# Shaping a minibinder against a MarR-family regulator

The target is a MarR-family transcriptional regulator from Pseudomonadota, possibly one domain of the full protein. Its site is largely helical, formed by the N-terminal part of the chain together with a long C-terminal stretch. The starting binder has 69 residues and three helices.

Target sequence: MTQLYDAALAPCGLTVSQRSILVHIQRLGGSPTMSELAQAMVLDRSALARNVKPLERDGYLVQKPNAADGRSRLVEVTASGRAKLAESNALWRKAQRRFEDVYGPDRAAALRVALAEIYSDEFAQAFNRTAL

Starting binder: MSPDERLERLIRVLDELLQIALDRGDEGGAAAFQEMIEAAEAFRTGSEEEIRRAYLILRAHYEFLAGNQ

Predicted starting complex, target first:
Amino acid sequence: MTQLYDAALAPCGLTVSQRSILVHIQRLGGSPTMSELAQAMVLDRSALARNVKPLERDGYLVQKPNAADGRSRLVEVTASGRAKLAESNALWRKAQRRFEDVYGPDRAAALRVALAEIYSDEFAQAFNRTAL
Amino acid sequence: MSPDERLERLIRVLDELLQIALDRGDEGGAAAFQEMIEAAEAFRTGSEEEIRRAYLILRAHYEFLAGNQ
Repeated sequence: MTQLYDAALAPCGLTVSQRSILVHIQRLGGSPTMSELAQAMVLDRSALARNVKPLERDGYLVQKPNAADGRSRLVEVTASGRAKLAESNALWRKAQRRFEDVYGPDRAAALRVALAEIYSDEFAQAFNRTAL
Repeated sequence: MSPDERLERLIRVLDELLQIALDRGDEGGAAAFQEMIEAAEAFRTGSEEEIRRAYLILRAHYEFLAGNQ
């Protein structure tokens, strides 16, 4: 992850990777399994486990037994993690505005559109890949 | 638009942004745009693992630019 985005988040104490984990947990309904989270983030399970450890240590998420399947673990963002995520969102929006101020809104939009086209199912299928 | 045309468009946009970043002395921006160019090029010639890594790199930048969507 680039130094640019980590510098933007520095005032709240999250790295980009840490923020991304918290965001994806919320996108998955707030209580995904570790396997579901790894799949959504396109990380192997061991890489995710290593990235989750600091967030758990700092109290921003917890892992819980899955009552429906005792072999899997659920992961949830804590109240402290939600507060930290909310703090990070303001910094994130500020960084986005700065990017547009420096490079112009038209070029920022052109890059956003060009990147979005990489996520299409047609693009993934053309490279004979499952959803990454 | 074909997958190759999409990659070419992305690289053209990034080349322009990279030049602006270099002209302004924005070292962080230049590094980010160069990283995205290298990732886009990996789709054409990379191994399966290099393409997976490239996808993750481009996604991280897209998520920054698109906000929480």

All structures and binding outcomes here are computational predictions, and none has been measured. Each design is built on and compared with the parent, the best design so far.

## The face of helix 3

The first substitution is Phe64Trp. The binder's Phe64 lies in helix 3, against the target's Tyr5, Trp92, Ala95, Gln96 and Phe99. The design is predicted to bind more tightly and becomes the parent. Trp64 no longer packs against Gln96 or Phe99, but reaches Ala8, Leu9 and Val16 and adds a backbone hydrogen bond with Trp92. The larger ring probably fills this hydrophobic pocket better.

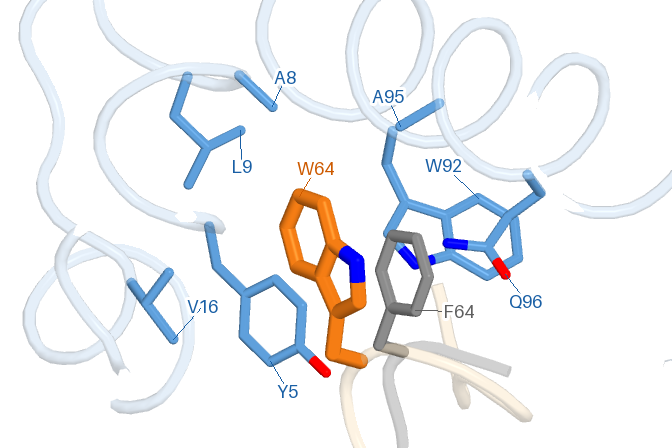
Phe64Trp near Tyr5, Ala8, Leu9, Val16 and Trp92, with the old side chain gray, the new one orange and target residues blue. These views use one predicted model apiece and draw its polar contacts as dashes; the text counts only contacts that most of the models share.

Leu65Asn and Ala66Lys come together. The binder's Leu65 rests on the target's Phe99 and Leu111 and makes a backbone hydrogen bond with Arg112, while Ala66 only grazes Trp92 and Arg112. Predicted binding is about unchanged, so the parent stays. Asn65 trades its old contacts for Leu115, and Lys66 sits near the like-charged Arg27. New contacts from helix 3 to the target's Tyr119 may compensate.

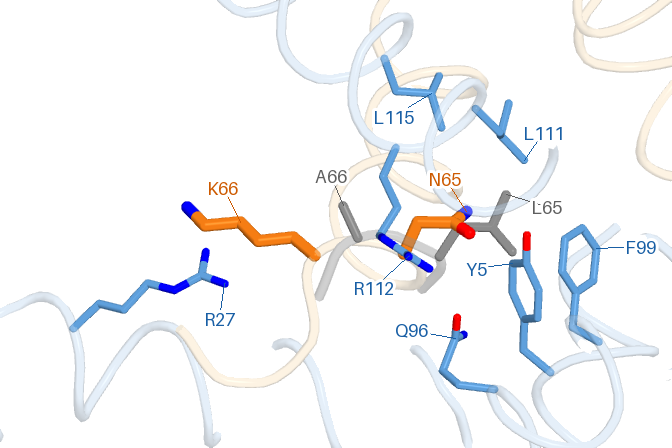
Leu65Asn and Ala66Lys with the target's Arg27, Phe99, Leu111 and Leu115.

Tyr62His alters a binder ring that lies against the target's Leu115, Ala116 and Tyr119. This design scores level with the parent and is set aside. Histidine keeps all three contacts, suggesting that a smaller ring suffices.

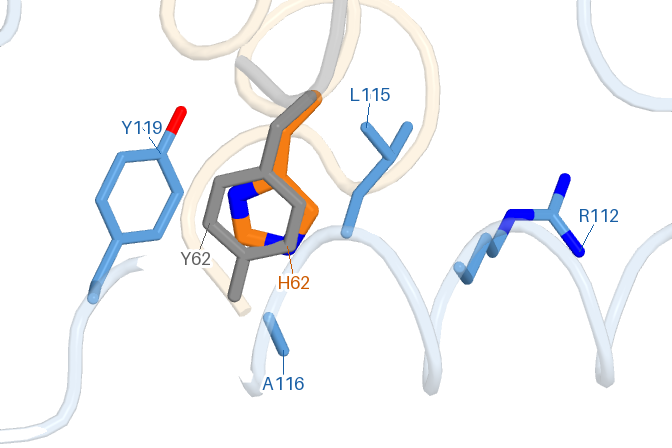
Tyr62His beside the target's Leu115, Ala116 and Tyr119.

## Helix 1 and the end of helix 3

Arg6Gln replaces a helix 1 arginine that touches the target's Glu117 and Phe123 and hydrogen-bonds to Ser120 and the Glu117 backbone. Predicted binding hardly moves, and the parent is kept. Glutamine retains the packing but neither hydrogen bond, so those bonds seem to contribute little.

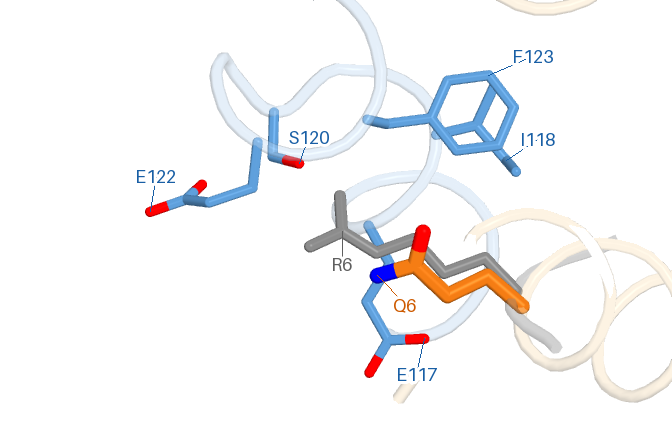
Arg6Gln with the target's Glu117, Ser120 and Phe123.

Ala21Ile enlarges a helix 1 side chain that meets the target's Tyr103. It is predicted to weaken binding and is dropped. Ile21 still touches Tyr103, but the binder loses hydrogen bonds from Asp26 to Tyr103 and from Arg24 to the Val102 backbone. The branched side chain may crowd this corner and displace its neighbors.

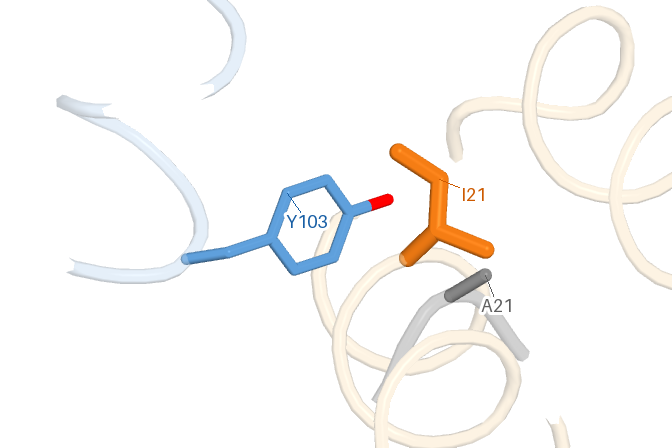
Ala21Ile next to the target's Tyr103.

Leu65Phe puts a ring where the binder's leucine meets the target's Phe99, Leu111 and Arg112. The design scores about the same as the parent, which remains in place. Phe65 preserves those contacts and adds Leu115, so there appears to be room for bulk but little reward for it.

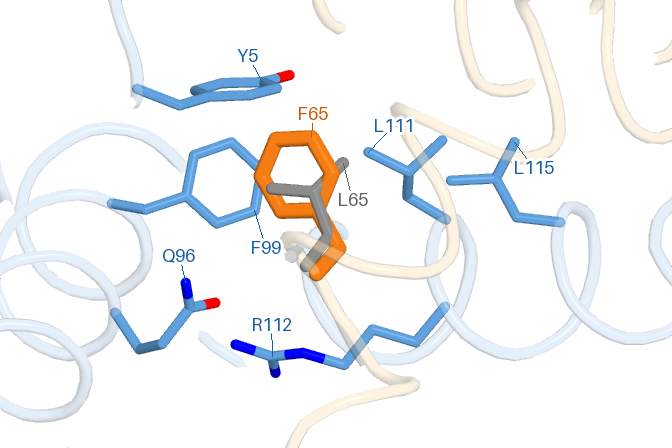
Leu65Phe among the target's Phe99, Leu111, Arg112 and Leu115.

The next design pairs Leu65Phe with Ala66Val, replacing that same leucine and the alanine that skims the target's Trp92 and Arg112. Binding is predicted to stay much the same, and neither substitution is retained. Phe65 now also reaches Tyr5, and Val66 meets Arg112 and Leu115. The binder's Met36 loses Leu115, so contacts may be partly redistributed rather than gained.

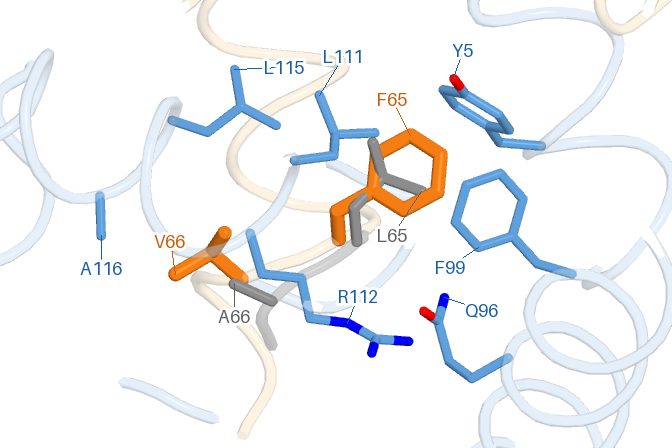
Leu65Phe and Ala66Val near the target's Tyr5, Phe99, Arg112 and Leu115.

Met1His changes the binder's first residue, which only brushes the target's Glu117. With no real difference in predicted binding, the parent stands. His1 finds no lasting partner, as might be expected at a loose chain end.

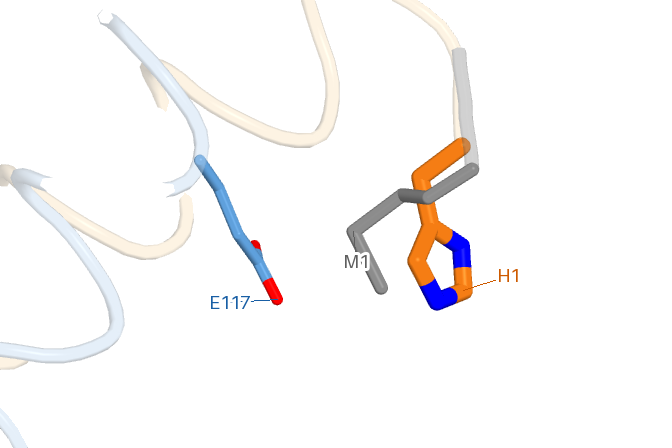
Met1His with the target's Glu117.

Ile20Val shortens a helix 1 side chain lying on the target's Tyr103 and Arg107. It scores alongside the parent and is not carried forward. Valine reaches both residues, so isoleucine's extra carbon seems dispensable.

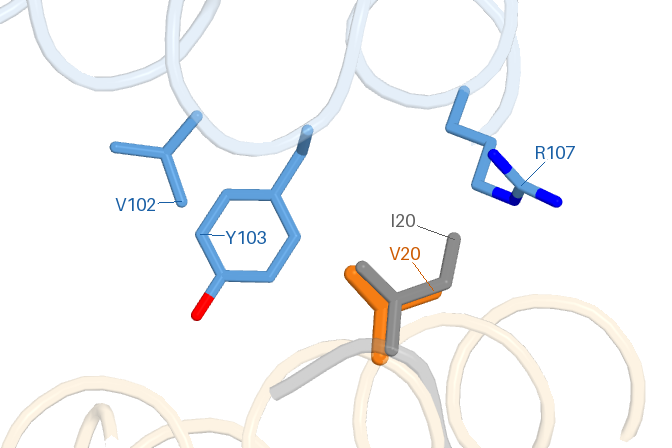
Ile20Val against the target's Tyr103 and Arg107.

## The binder's tail and the rim of the site

Asn68Phe falls in the binder's C-terminal tail, where the parent's asparagine touches and hydrogen-bonds to the target's Arg27. The substitution is predicted to strengthen binding, and this design becomes the parent. Phe68 settles on Val23, while the binder's Glu63 gains contact with Tyr119. Covering a nonpolar patch is plausibly worth more than a hydrogen bond that competes with water.

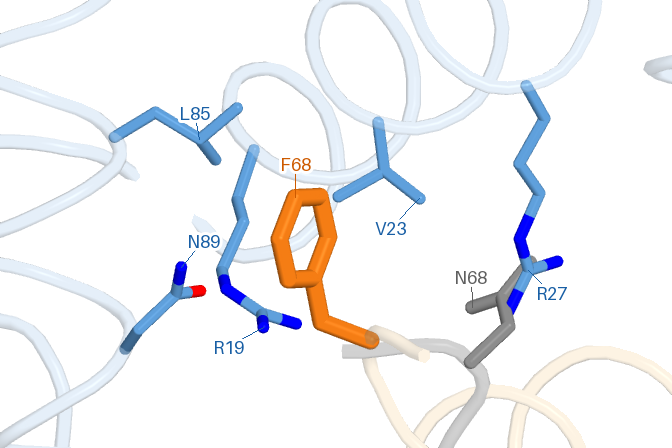
Asn68Phe near the target's Arg19, Val23 and Arg27.

Arg6Gln returns on this parent, where the binder's arginine contacts the target's Glu117 and Phe123 and hydrogen-bonds to the Glu117 backbone. Predicted binding holds steady, and Arg6 stays. Gln6 touches only Glu117, further evidence that the positive charge is not essential.

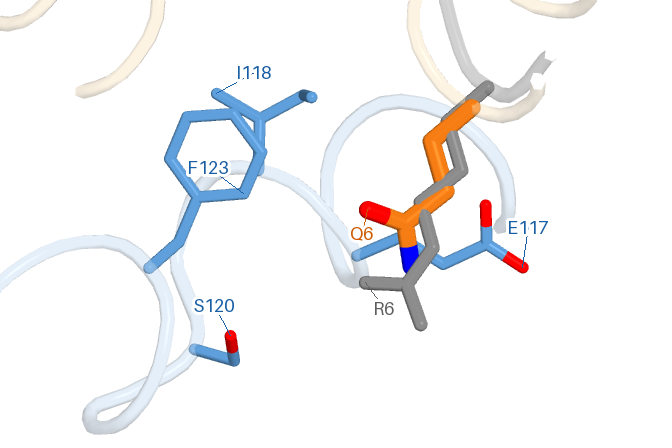
Arg6Gln beside the target's Glu117 and Phe123.

Gly29Tyr and Leu56Ala are made together. The binder's Gly29, in helix 2, scarcely reaches the target's Leu4 and Tyr103, while Leu56, in helix 3, leans on Val42. The design scores above the parent and replaces it, carrying both substitutions. Tyr29 packs against Leu4, Phe99 and Tyr103, and Ala56 has no steady target contact. Elsewhere, the binder's Phe68 gains Tyr119. A ring filling the space beside the glycine is an attractive explanation, but neither substitution is tested alone.

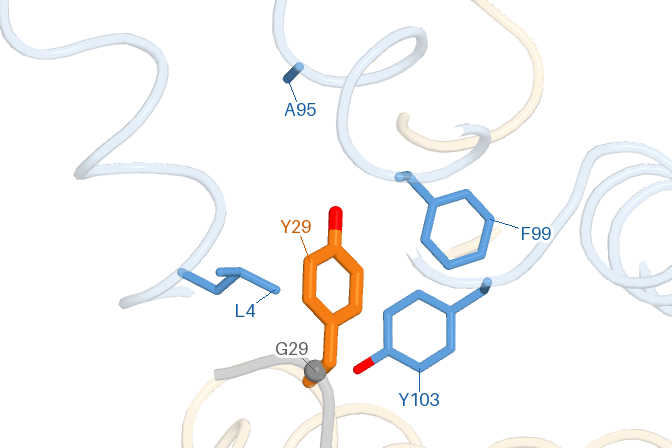
Gly29Tyr with the target's Leu4, Phe99 and Tyr103.

## The Trp92 pocket and the surface around Tyr119

Trp64Phe and Phe68Leu shrink two binder side chains. Trp64 contacts the target's Tyr5, Ala8, Leu9, Val16 and Trp92, and Phe68 by now spans Val23, His24, Arg27 and Tyr119. This design is predicted to bind more weakly and is discarded. Phe64 loses Ala8 while picking up Ala95, and Leu68 keeps only Arg27. Both probably cover less nonpolar surface, though this design cannot divide the cost between them.

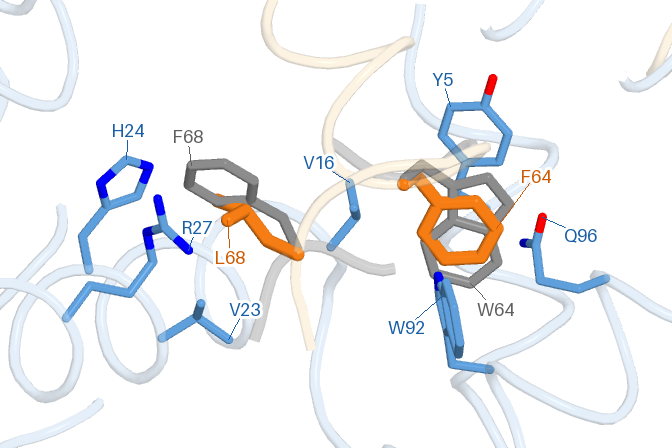
Trp64Phe and Phe68Leu with the target's Tyr5, Val23, His24, Arg27 and Trp92.

Arg6Phe is then combined with Trp64Phe, replacing the binder's arginine on the target's Glu117 and Phe123 and its tryptophan in the Trp92 pocket. The pair scores below the parent and is not kept. Phe6 preserves the packing but cannot hydrogen-bond to Glu117, and Phe64 again misses Ala8. Since glutamine gives up that bond at no apparent cost, position 64 is the likelier cause.

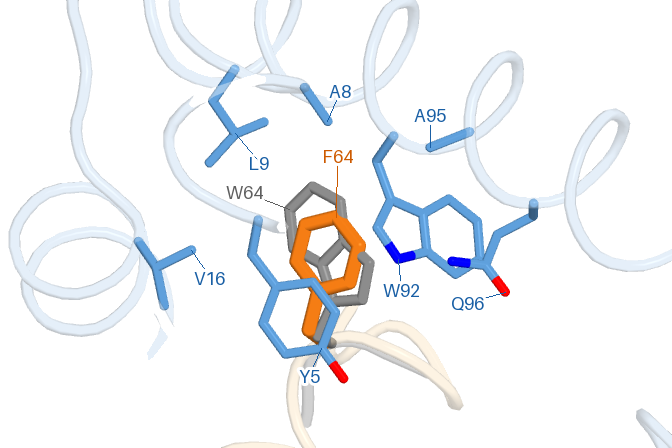
Trp64Phe among the target's Tyr5, Ala8, Leu9 and Trp92.

Trp64Phe on its own changes only the binder ring nestled among the target's Tyr5, Ala8, Leu9, Val16 and Trp92. Predicted binding weakens, so Trp64 stays. Phenylalanine reaches most of the same residues but not Ala8, and the binder's Leu65 slips off Leu111. This supports the idea that the pocket favors the larger ring. It could also account for both preceding losses, leaving the effects of Phe68Leu and Arg6Phe unresolved.

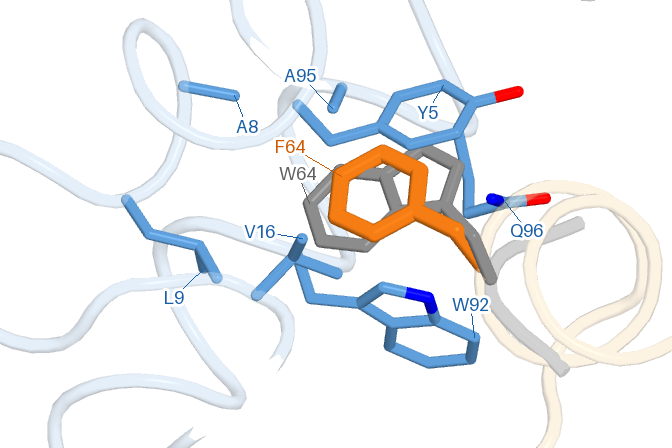
Trp64Phe with the target's Ala8, Val16, Trp92 and Ala95.

Arg59Pro replaces a helix 3 arginine that lies on the target's Val42 and Tyr119 and hydrogen-bonds to Tyr119 and the Ala40 backbone. The design is predicted to bind more weakly, and the parent is retained. Pro59 keeps only the Tyr119 packing, and the binder's Tyr55 and Glu63 also lose hydrogen bonds to the target. Proline lacks a backbone NH and tends to distort helices, so the cost may reflect backbone strain as well as lost contacts.

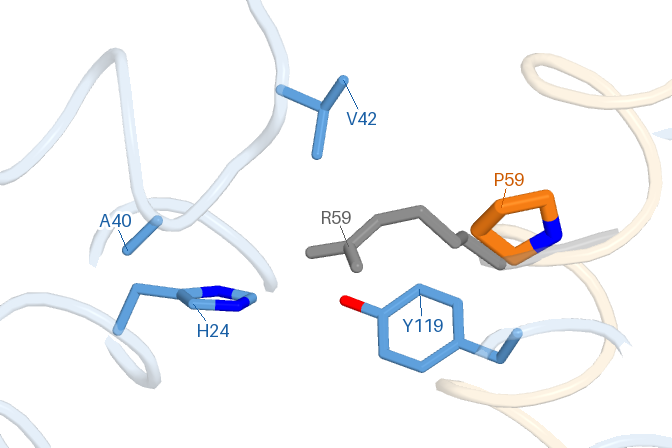
Arg59Pro near the target's Ala40, Val42 and Tyr119.

## What this target wants from a binder

The best design overall carries Gly29Tyr, Leu56Ala, Phe64Trp and Asn68Phe. It scores far above the starting binder, and its interface is predicted with confidence.

Final binder: MSPDERLERLIRVLDELLQIALDRGDEGYAAAFQEMIEAAEAFRTGSEEEIRRAYAILRAHYEWLAGFQ

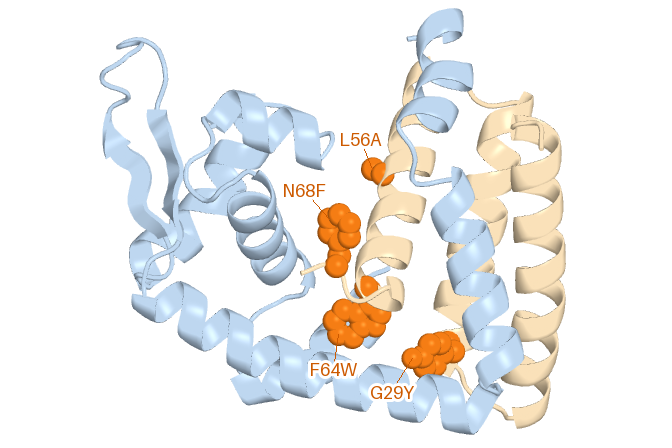
The final complex, with the target pale blue, the binder pale orange and side chains that differ from the start as orange spheres.

The predictions favor large aromatic side chains on the target's nonpolar patches. The clearest case is tryptophan at binder position 64, in the pocket beside the target's Trp92, followed by phenylalanine at 68, over Val23. Tyrosine at 29, against Leu4, Phe99 and Tyr103, is favored together with alanine at 56.

In the model, the binder's Leu10, Val13, Leu14 and Leu17 form a hydrophobic strip along the target's helix around Leu111, and Arg9 and Glu16 make salt bridges with Glu117 and Arg107. These positions are never varied, so their importance is inferred from structure alone. Binder positions 1, 6, 20, 62, 65 and 66 tolerate some change without a predicted gain.

The predictions argue against shrinking the ring at 64, putting isoleucine in place of the small alanine at 21, and introducing proline at 59, where arginine links the target's Ala40 and Tyr119.